The target is thioredoxin from Spirosoma, or possibly one domain of it: MVTKLNYSKERKQEVLLPVLLCFMPVDAHQHLMVNNLMEQLQPKITGRIQVLKIEEIVHPGVAQSFSVNQLPCFVLVWQGIELWRQVGFPTGNLLELLEDCLAKTN

The starting binder is a nanobody, numbered sequentially along its chain: QVQLQESGGGLVQAGGSLRLSCAASGSIDSMFFAGWYRQAPGKQRELVAVIIGDFTSYADSVKGRFTISRDNAKNTVYLQMDSLRPEDTAVYYCNAIPRRNLGTPYWGQGTQVTVSS

This is the structural model for those sequences.
């Protein structure tokens, strides 16, 4: 038997999900639209992808540090690297795009 | 409630190094989304570095010289500052956003870093 050795025990503390960074637009209408999109997505990704909404007024400078120049912008990060990004509203099935991206990173 | 305590600031000569620490008291996972900001006299507070989970990002002015990291066991985030320059002189603040309450950052009190030529 190969035990889930020290790695397994320490990894239970650090099993980090992929994070979808959602750089929120300032415009109130667009902000509502992005929130609605995330609300529809959330039940389908709970436990698999963590969503973080990033607002410039609350988190100044973070969007710029990610080279985000247009809002909204969606950035998927996992295992310390950026896997994917979408500038503007997604026009297709966002869940499928995220799942395809994570599968390729295996 | 989460309380943040910065430490490690001080006076250092140009070209030197300092390591700042930001320890969170209270809730576990308080440092999932954490950042370092700095404010020089007469300037606005600016982002220095951010860590989100295990992803890091930096302001252009510090890339290659500063490194943000997190020790989950200690609930502490660090800023390793190398090749310091006089323009790095500022009060350095950490903030953190608990994973559970993502809309309201907590801020530390600040620690002074002074780089002399």
């Amino acid at each position: 038997m190969v035990t889930k050795l020290n790695y397994s025990k320490e990894r239970k503390q650090e099993v980090l999900l992929p994070v979808l960074l959602c750089f929120m637009p300032v415009d109130a209408h667009q902000h509502l639209m992005v929130n609605n999109l995330m609300e529809q997505l959330q039940p389908k990704i709970t436990g698999r992808i963590q969503v973080l909404k990033i607002e410039e007024i609350v988190h100044p400078g973070v969007a710029q540090s990610f080279s985000v120049n247009q809002l909204p912008c969606f950035v998927l990060v996992w295992q310390g690297i950026e896997l994917w990004r979408q500038v503007g509203f997604p026009t297709g099935n966002l869940l499928e795009l995220l799942e395809d991206c994570l599968a390729k990173t295996n | 409630q989460v309380q943040l305590q910065e430490s490690g600031g001080g006076l250092v000569q140009a070209g030197g190094s300092l390591r700042l620490s930001c320890a969170a008291s209270g809730s576990i996972d308080s440092m999932f989304f954490a950042g370092w900001y700095r404010q020089a006299p007469g300037k606005q507070r600016e982002l220095v570095a951010v860590i989100i989970g295990d992803f890091t990002s930096y302001a252009d002015s510090v890339k290659g010289r500063f490194t943000i990291s997190r020790d989950n066991a200690k609930n502490t985030v660090y800023l390793q500052m190398d090749s310091l320059r006089p323009e790095d002189t500022a009060v350095y603040y950490c903030n953190a956003i608990p994973r559970r309450n993502l809309g309201t950052p907590y801020w530390g009190q600040g620690t002074q870093v002074t780089v002399s030529s």

Every structure and binding outcome here is a computed prediction, and none has been measured.

What does S57W do to the starting design? The binder's Ser57, in CDR2, hydrogen-bonds to the side chain and backbone of target Ser65 and rests against target Phe66.

Result: The variant underperforms in silico and is dropped. The nanobody docks differently, with Trp57 against target Gln50 and Leu52. Tryptophan is probably too bulky for the original site, and it lacks serine's hydroxyl.

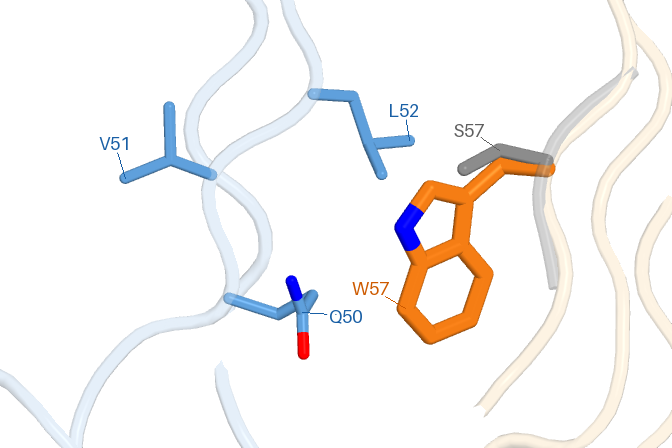
S57W near target Gln50, Val51 and Leu52, with the old binder overlaid on the new pose, the old side chain gray, the new one orange and target residues blue. Here and below, any dashes link polar atoms that lie close in one sampled model; the text counts only contacts that most of the models share.

How do F32R, V50W, G53L and R99P fare together? The binder's Phe32, in CDR1, lies against target Gln50 and Leu52, and its Val50 meets target Val62. Binder Gly53 and Arg99 graze target Leu16, and Arg99 also brushes target Gln50.

Result: A large predicted loss leaves the starting design in place. No reliable binding pose emerges, so the cause is unclear. Added charge, extra bulk and a stiffer CDR3 could each contribute.

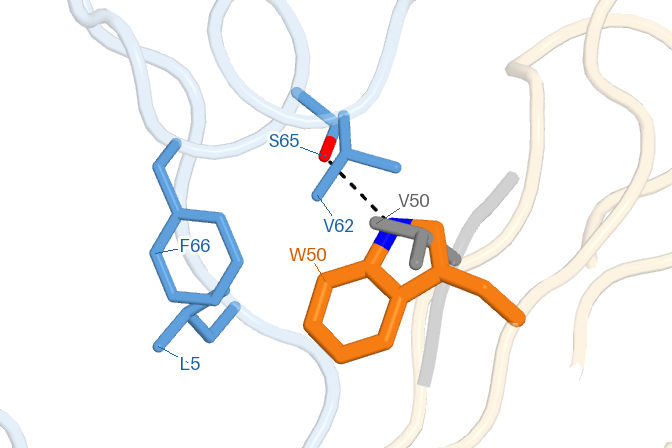
V50W with target Leu5, Val62, Ser65 and Phe66.

What happens with F32A and F55Y? The binder's Phe32 covers target Gln50 and Leu52, while its Phe55, in CDR2, nestles among target Phe66, Val77, Gly80, Ile81 and Glu82.

Result: Predicted binding is about level, and neither substitution is kept. Ala32 hardly reaches the target, and Tyr55 holds the old contacts except Gly80. Binder Phe33 picks up target Leu52 and Val62, perhaps making up for the missing ring next door.

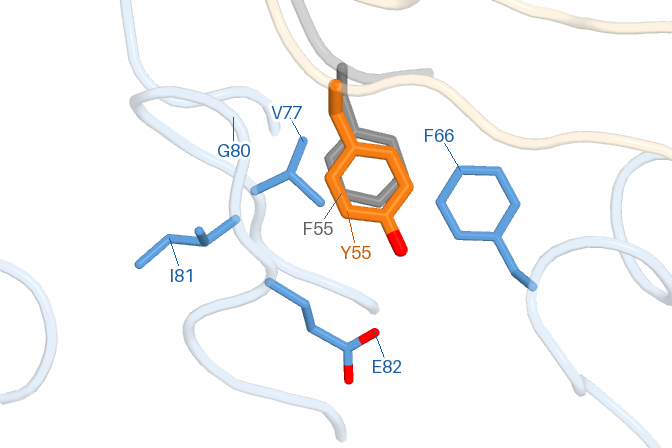
F55Y among target Phe66, Val77, Gly80, Ile81 and Glu82.

And F32L on its own? This replaces the binder's aromatic ring against target Gln50 and Leu52 with a branched aliphatic side chain.

Result: The variant is predicted to bind more tightly and becomes the best design so far. Leu32 keeps both contacts. Binder Phe33 gains target Leu52 and Val62, and binder Ile52 also reaches target Leu52, though binder Val50 loosens from target Val62. Leucine seems small enough to let its neighbors close in, yet long enough to hold contacts that alanine gives up.

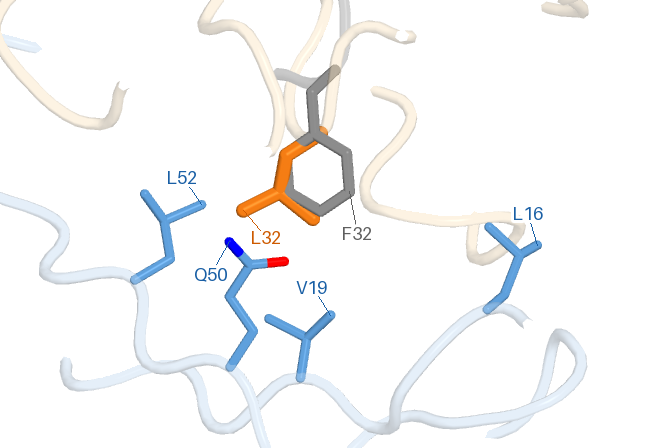
F32L beside target Leu16, Val19, Gln50 and Leu52.

What comes of combining D29G, F33T, F55L and P105K? The binder's Asp29 has no lasting target contact, while its Phe33 spans target Leu52, Ile54, His59 and Val62. Binder Phe55 meets target Phe66, Val77, Ile81 and Glu82, and binder Pro105 touches target Val58.

Result: The calculation strongly disfavors this set, and it is discarded. The pose shifts, Thr33 only skims target Leu52, and Leu55 retains just target Phe66 and Val77. Lys105 still meets target Val58. Shrinking two hydrophobic anchors is a plausible cause, although no substitution is tested alone.

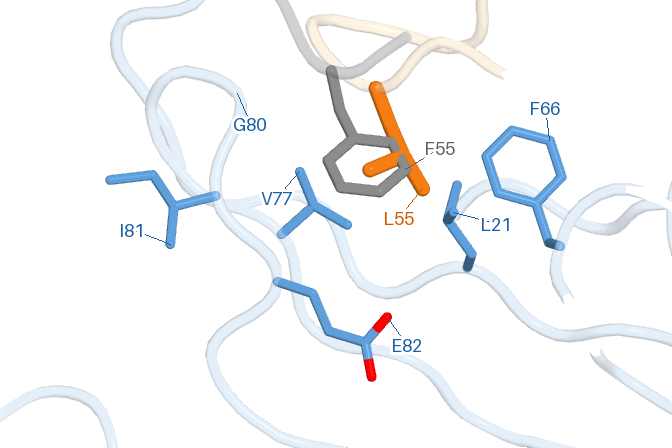
F55L with target Leu21, Phe66, Val77, Gly80, Ile81 and Glu82.

What about D54N and R99K, both chemically conservative? The binder's Asp54 touches target Leu16 and Gln79 and hydrogen-bonds to the backbone of target Gly80. Binder Arg99, in CDR3, bonds to target Gln50 through its own backbone.

Result: The pair underperforms badly in silico and is not kept. Asn54 retains only target Leu16, and Lys99 merely brushes target Glu14 and Gln50. Both hydrogen bonds disappear, suggesting that these edge contacts depend on precise geometry, though either substitution could be responsible.

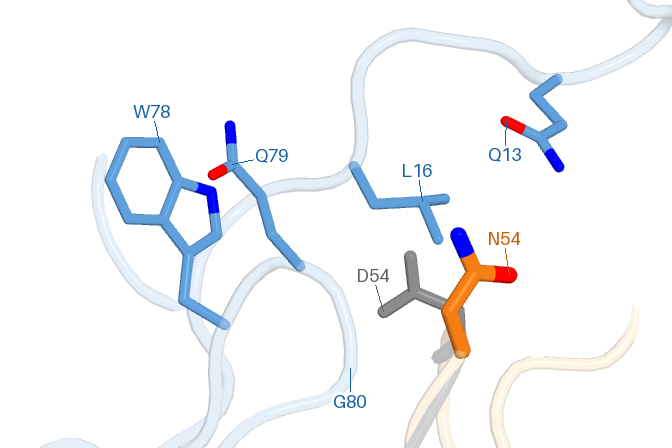
D54N near target Gln13, Leu16, Trp78, Gln79 and Gly80.

How does the nanobody respond to D29N, F33Q, D54T and N95K? Its Asp29 and Asn95 make no persistent target contact. Its Phe33 covers the target patch from Leu52 to Val62, and its Asp54 bonds to target Gly80.

Result: Binding is predicted to be far weaker, so the variant is dropped. There is no dependable pose to inspect. A polar glutamine may suit Phe33's largely hydrophobic site poorly, but the other substitutions could matter as much.

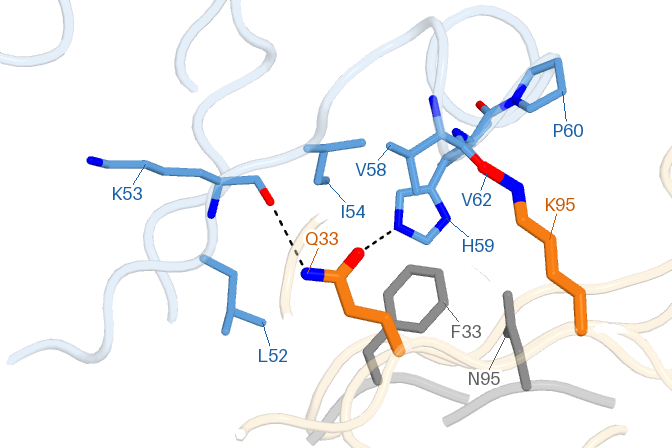
F33Q and N95K with target Leu52, Ile54, Val58, His59, Pro60 and Val62.

What is the effect of I28L, V50Y, D54G and F55Y? The binder's Ile28 has no regular partner, and its Val50 lightly touches target Val62, Ser65 and Phe66. Binder Asp54 bonds to target Gly80, while binder Phe55 occupies the site around target Val77.

Result: This is a large predicted loss, and nothing carries forward. Tyr50 packs against target Val62 and Phe66 and hydrogen-bonds to target Ser65. However, binder Ser57 loses its bonds to that serine, binder Ile52 leaves target Phe66, and Gly54 scarcely reaches target Gly80. Tyr55 appeared earlier in a neutral variant, so crowding at position 50 and the missing aspartate are likelier causes.

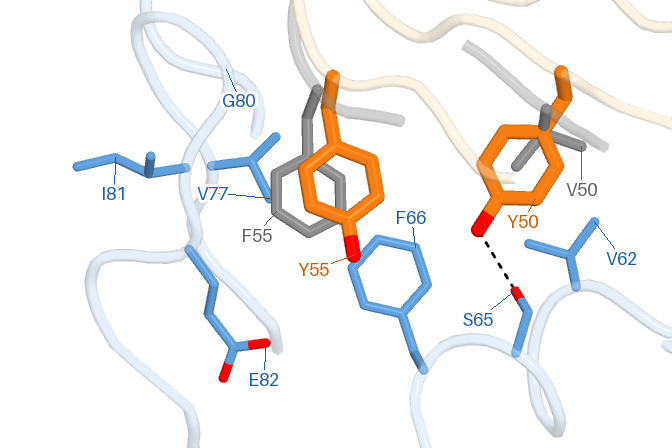
F55Y and V50Y with target Val62, Ser65, Phe66, Val77, Gly80, Ile81 and Glu82.

What does P105S change? The binder's Pro105, late in CDR3, sits against target Val58.

Result: The calculation sees little difference, and proline stays. Ser105 hydrogen-bonds to target His59, as does binder Asn95. These polar contacts may simply offset the lost packing on target Val58.

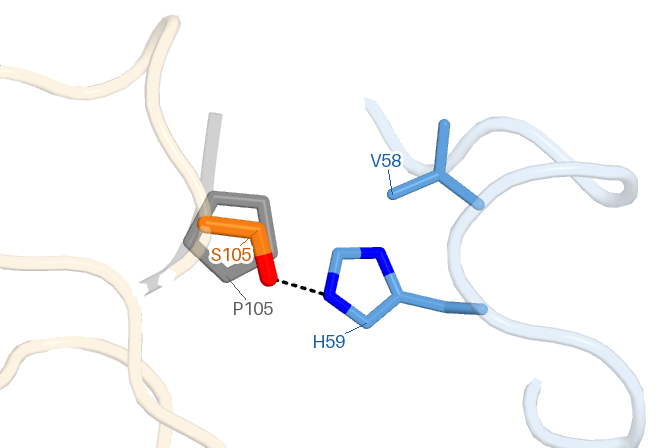
P105S beside target Val58 and His59.

Where do L32Q, F33L, Y58N and R99Y lead? The binder's Leu32 and Phe33 both lean on target Leu52, with Phe33 extending to target Ile54, His59 and Val62. Binder Tyr58 grazes target Ser65, and the backbone of binder Arg99 bonds to target Gln50.

Result: The variant is heavily disfavored by the calculation and set aside. Gln32 hydrogen-bonds to target Gln50 but leaves target Leu52, the only contact Leu33 keeps. Tyr99 rests on target Gln50 without the backbone bond, and Asn58 has no steady partner. Thinner hydrophobic coverage by CDR1 may explain much of the loss.

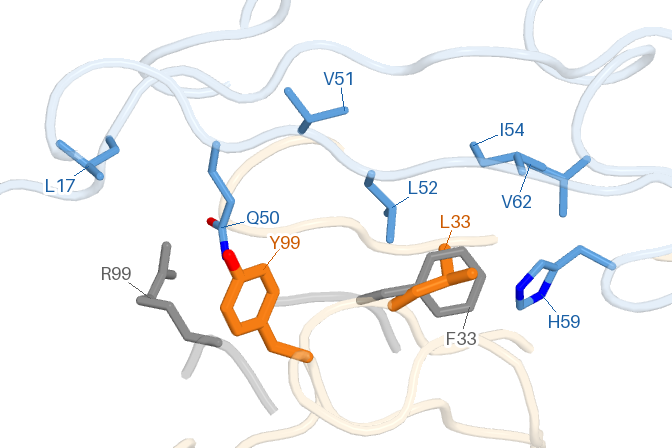
F33L and R99Y with target Leu17, Gln50, Val51, Leu52, Ile54, His59 and Val62.

What follows from D29S, G53S, F55M and S57K? The binder's Asp29 and Gly53 lack stable target contacts. Its Phe55 meets target Phe66, Val77, Ile81 and Glu82, and its Ser57 hydrogen-bonds to target Ser65.

Result: The variant outperforms the best design so far in silico and takes its place. Ser53 touches target Val19 and forms a backbone-to-backbone hydrogen bond with target Gly80. Met55 keeps phenylalanine's contacts and adds target Gly80, while Lys57 lies along target Ser65 and Phe66 without the old bonds. Ser29 stays unengaged. Elsewhere, binder Leu32 trades target Gln50 for Val19, and binder Asn95 bonds to target His59. Flexible side chains may help CDR2 settle closer, but the credit belongs to the set.

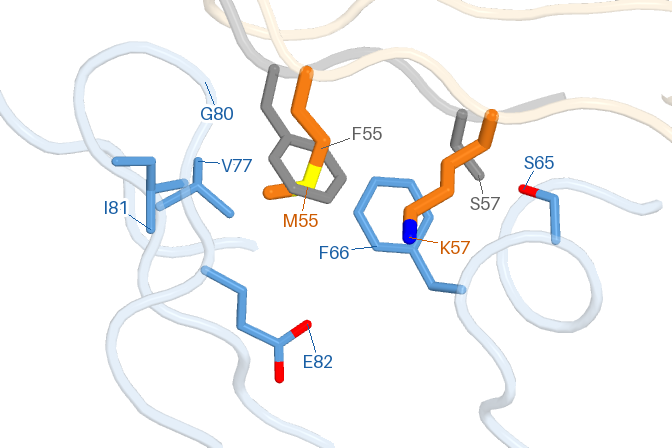
F55M and S57K with target Ser65, Phe66, Val77, Gly80, Ile81 and Glu82.

How do S29K, K57F, I97N and R100H perform? The binder's Ser29 has no settled contact, and its Lys57 lines target Ser65 and Phe66. In CDR3, binder Ile97 touches target Leu52 and His59, and binder Arg100 forms a salt bridge with target Glu10.

Result: This variant is predicted to bind much more weakly and is discarded. Phe57 keeps lysine's partners, Asn97 hydrogen-bonds to target His59, and His100 loses the salt bridge. Binder Asn95 gives up its own bond to target His59, and binder Ser53 and Met55 lose target Val19 and Glu82, respectively. A rigid ring at position 57 or a polar residue at 97 may unsettle the neighboring contacts.

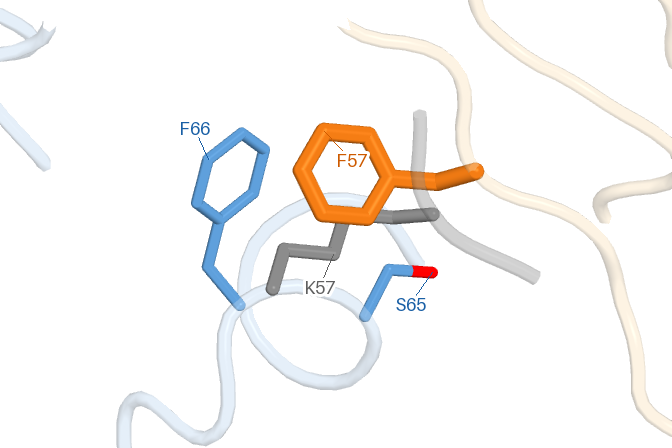
K57F beside target Ser65 and Phe66.

What does Y58N do alone? The binder's Tyr58 has only a glancing contact with target Ser65.

Result: Predicted binding is essentially unchanged, and tyrosine is retained. Asn58 touches that serine just as lightly. The position looks peripheral, so this substitution probably did not drive the earlier loss that included it.

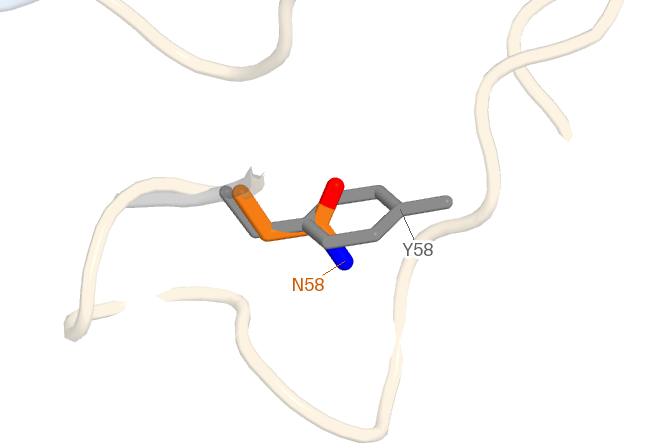
Y58N, with no target residue close enough to be drawn.

What about R100Y? It replaces the binder arginine that pairs with target Glu10.

Result: The variant performs about equally in silico and is not adopted. Tyr100 makes no lasting contact, so the salt bridge appears dispensable, as solvent-exposed charge pairs often are. Losing it is therefore unlikely to explain the decline in the variant containing R100H.

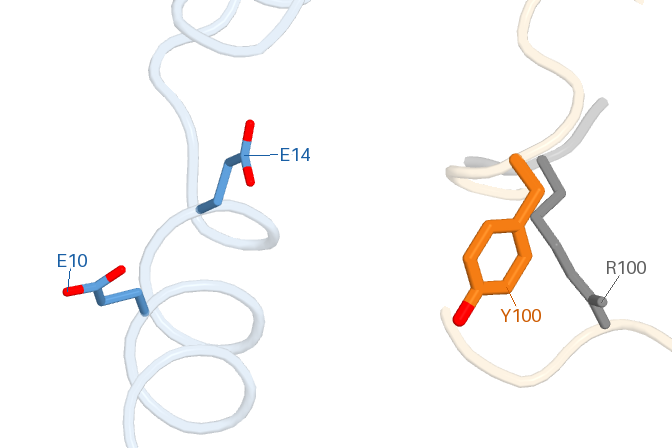
R100Y near target Glu10 and Glu14.

How do G103D and P105S work together? The binder's Gly103 has no steady target contact, and its Pro105 now rests on target His59.

Result: The pair brings a predicted gain and becomes the best design so far. Ser105 hydrogen-bonds to target His59, and the backbones of binder Ser30 and Arg99 gain bonds to target Glu14 and Gln50, respectively. Asp103 has no steady partner but might help shape CDR3. Since P105S alone was neutral in an earlier design, the benefit could come from Asp103, the pairing or the changed surroundings.

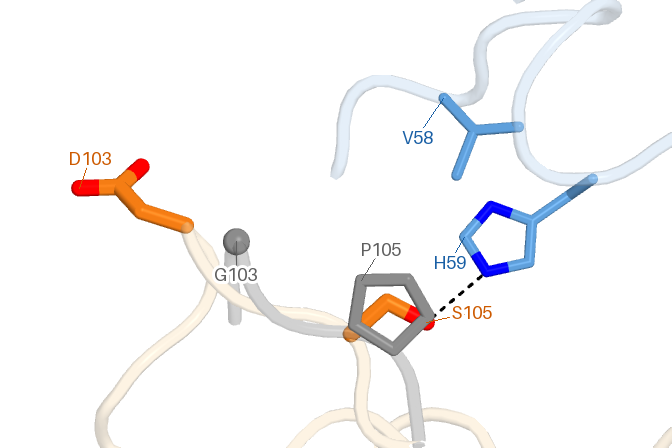
P105S and G103D with target Val58 and His59.

What happens with I28D and P98L? The binder's Ile28 skims target Tyr7 and Glu10, and its Pro98 has no consistent contact.

Result: There is no clear predicted gain or loss, and neither is kept. Asp28 forms a salt bridge with target Lys12, binder Ile97 gains target His59, and Leu98 stays unengaged. Again, a charge pair at the rim seems to count for little.

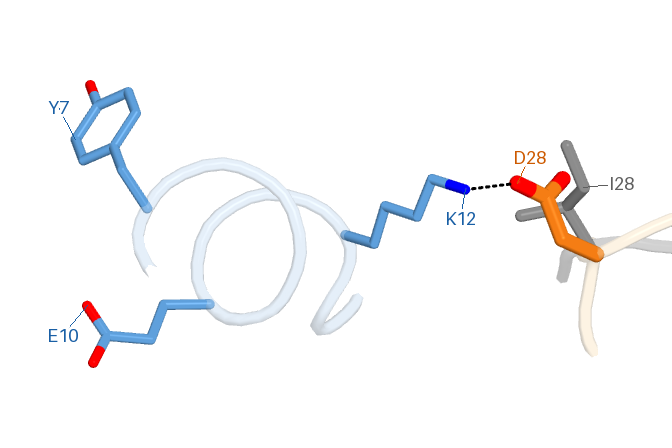
I28D near target Tyr7, Glu10 and Lys12.

What does I52M do? The binder's Ile52, in CDR2, packs against target Leu21 and Phe66.

Result: The calculation disfavors methionine, so isoleucine stays. Met52 keeps target Leu21 and reaches target Val19 and Val77, but leaves target Phe66. Binder Ser53 loses target Val19, and binder Ser30 loses its backbone bond to target Glu14. The longer side chain likely displaces its neighbors where compact isoleucine fits.

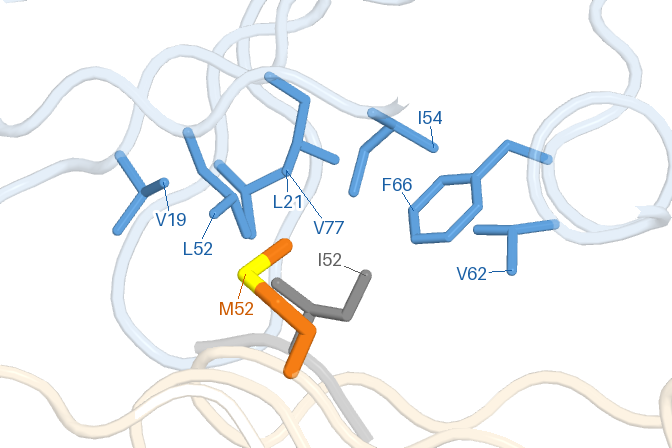
I52M among target Val19, Leu21, Leu52, Ile54, Val62, Phe66 and Val77.

The best design overall carries D29S, F32L, G53S, F55M, S57K, G103D and P105S. It has a confidently modelled interface and is predicted to bind far more tightly than the start.

Its sequence is: QVQLQESGGGLVQAGGSLRLSCAASGSISSMLFAGWYRQAPGKQRELVAVIISDMTKYADSVKGRFTISRDNAKNTVYLQMDSLRPEDTAVYYCNAIPRRNLDTSYWGQGTQVTVSS

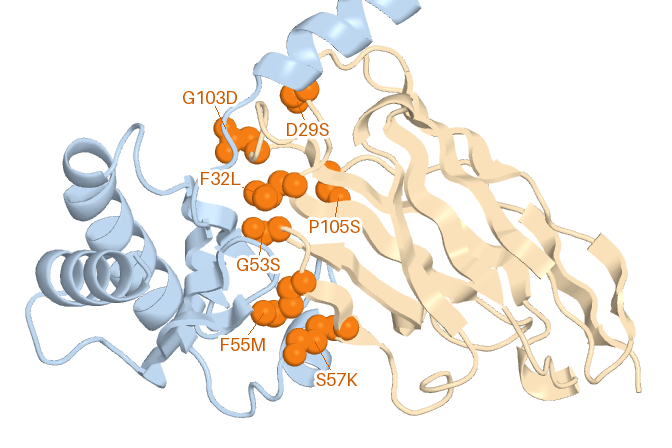
The final complex, with the target pale blue, the binder pale orange and side chains that differ from the start shown as orange spheres.

The predictions favor a binder that covers this target's hydrophobic surface with well-sized side chains. That means leucine at binder position 32 against target Val19 and Leu52, phenylalanine at 33 across target Leu52, His59 and Val62, and isoleucine at 52 against target Leu21 and Phe66. Methionine or an aromatic residue at 55 suits the site around target Val77 and Ile81, while lysine or serine at 57 fits beside target Ser65. The binder's framework residues Tyr37 and Leu47 cover target His59 through Val62.

Around that core, the favored design hydrogen-bonds to target Gly80 through binder Ser53, His59 through binder Asn95 and Ser105, Glu14 through binder Ser30, and Gln50 through binder Arg99. Salt bridges at the rim bring little predicted benefit.

The calculations argue against tryptophan at binder position 57 and methionine at 52. More tentatively, because these changes only appear in combinations, they also discourage polar residues at 32, smaller or polar ones at 33, large rings at 50, and replacing binder Asp54 or Arg99.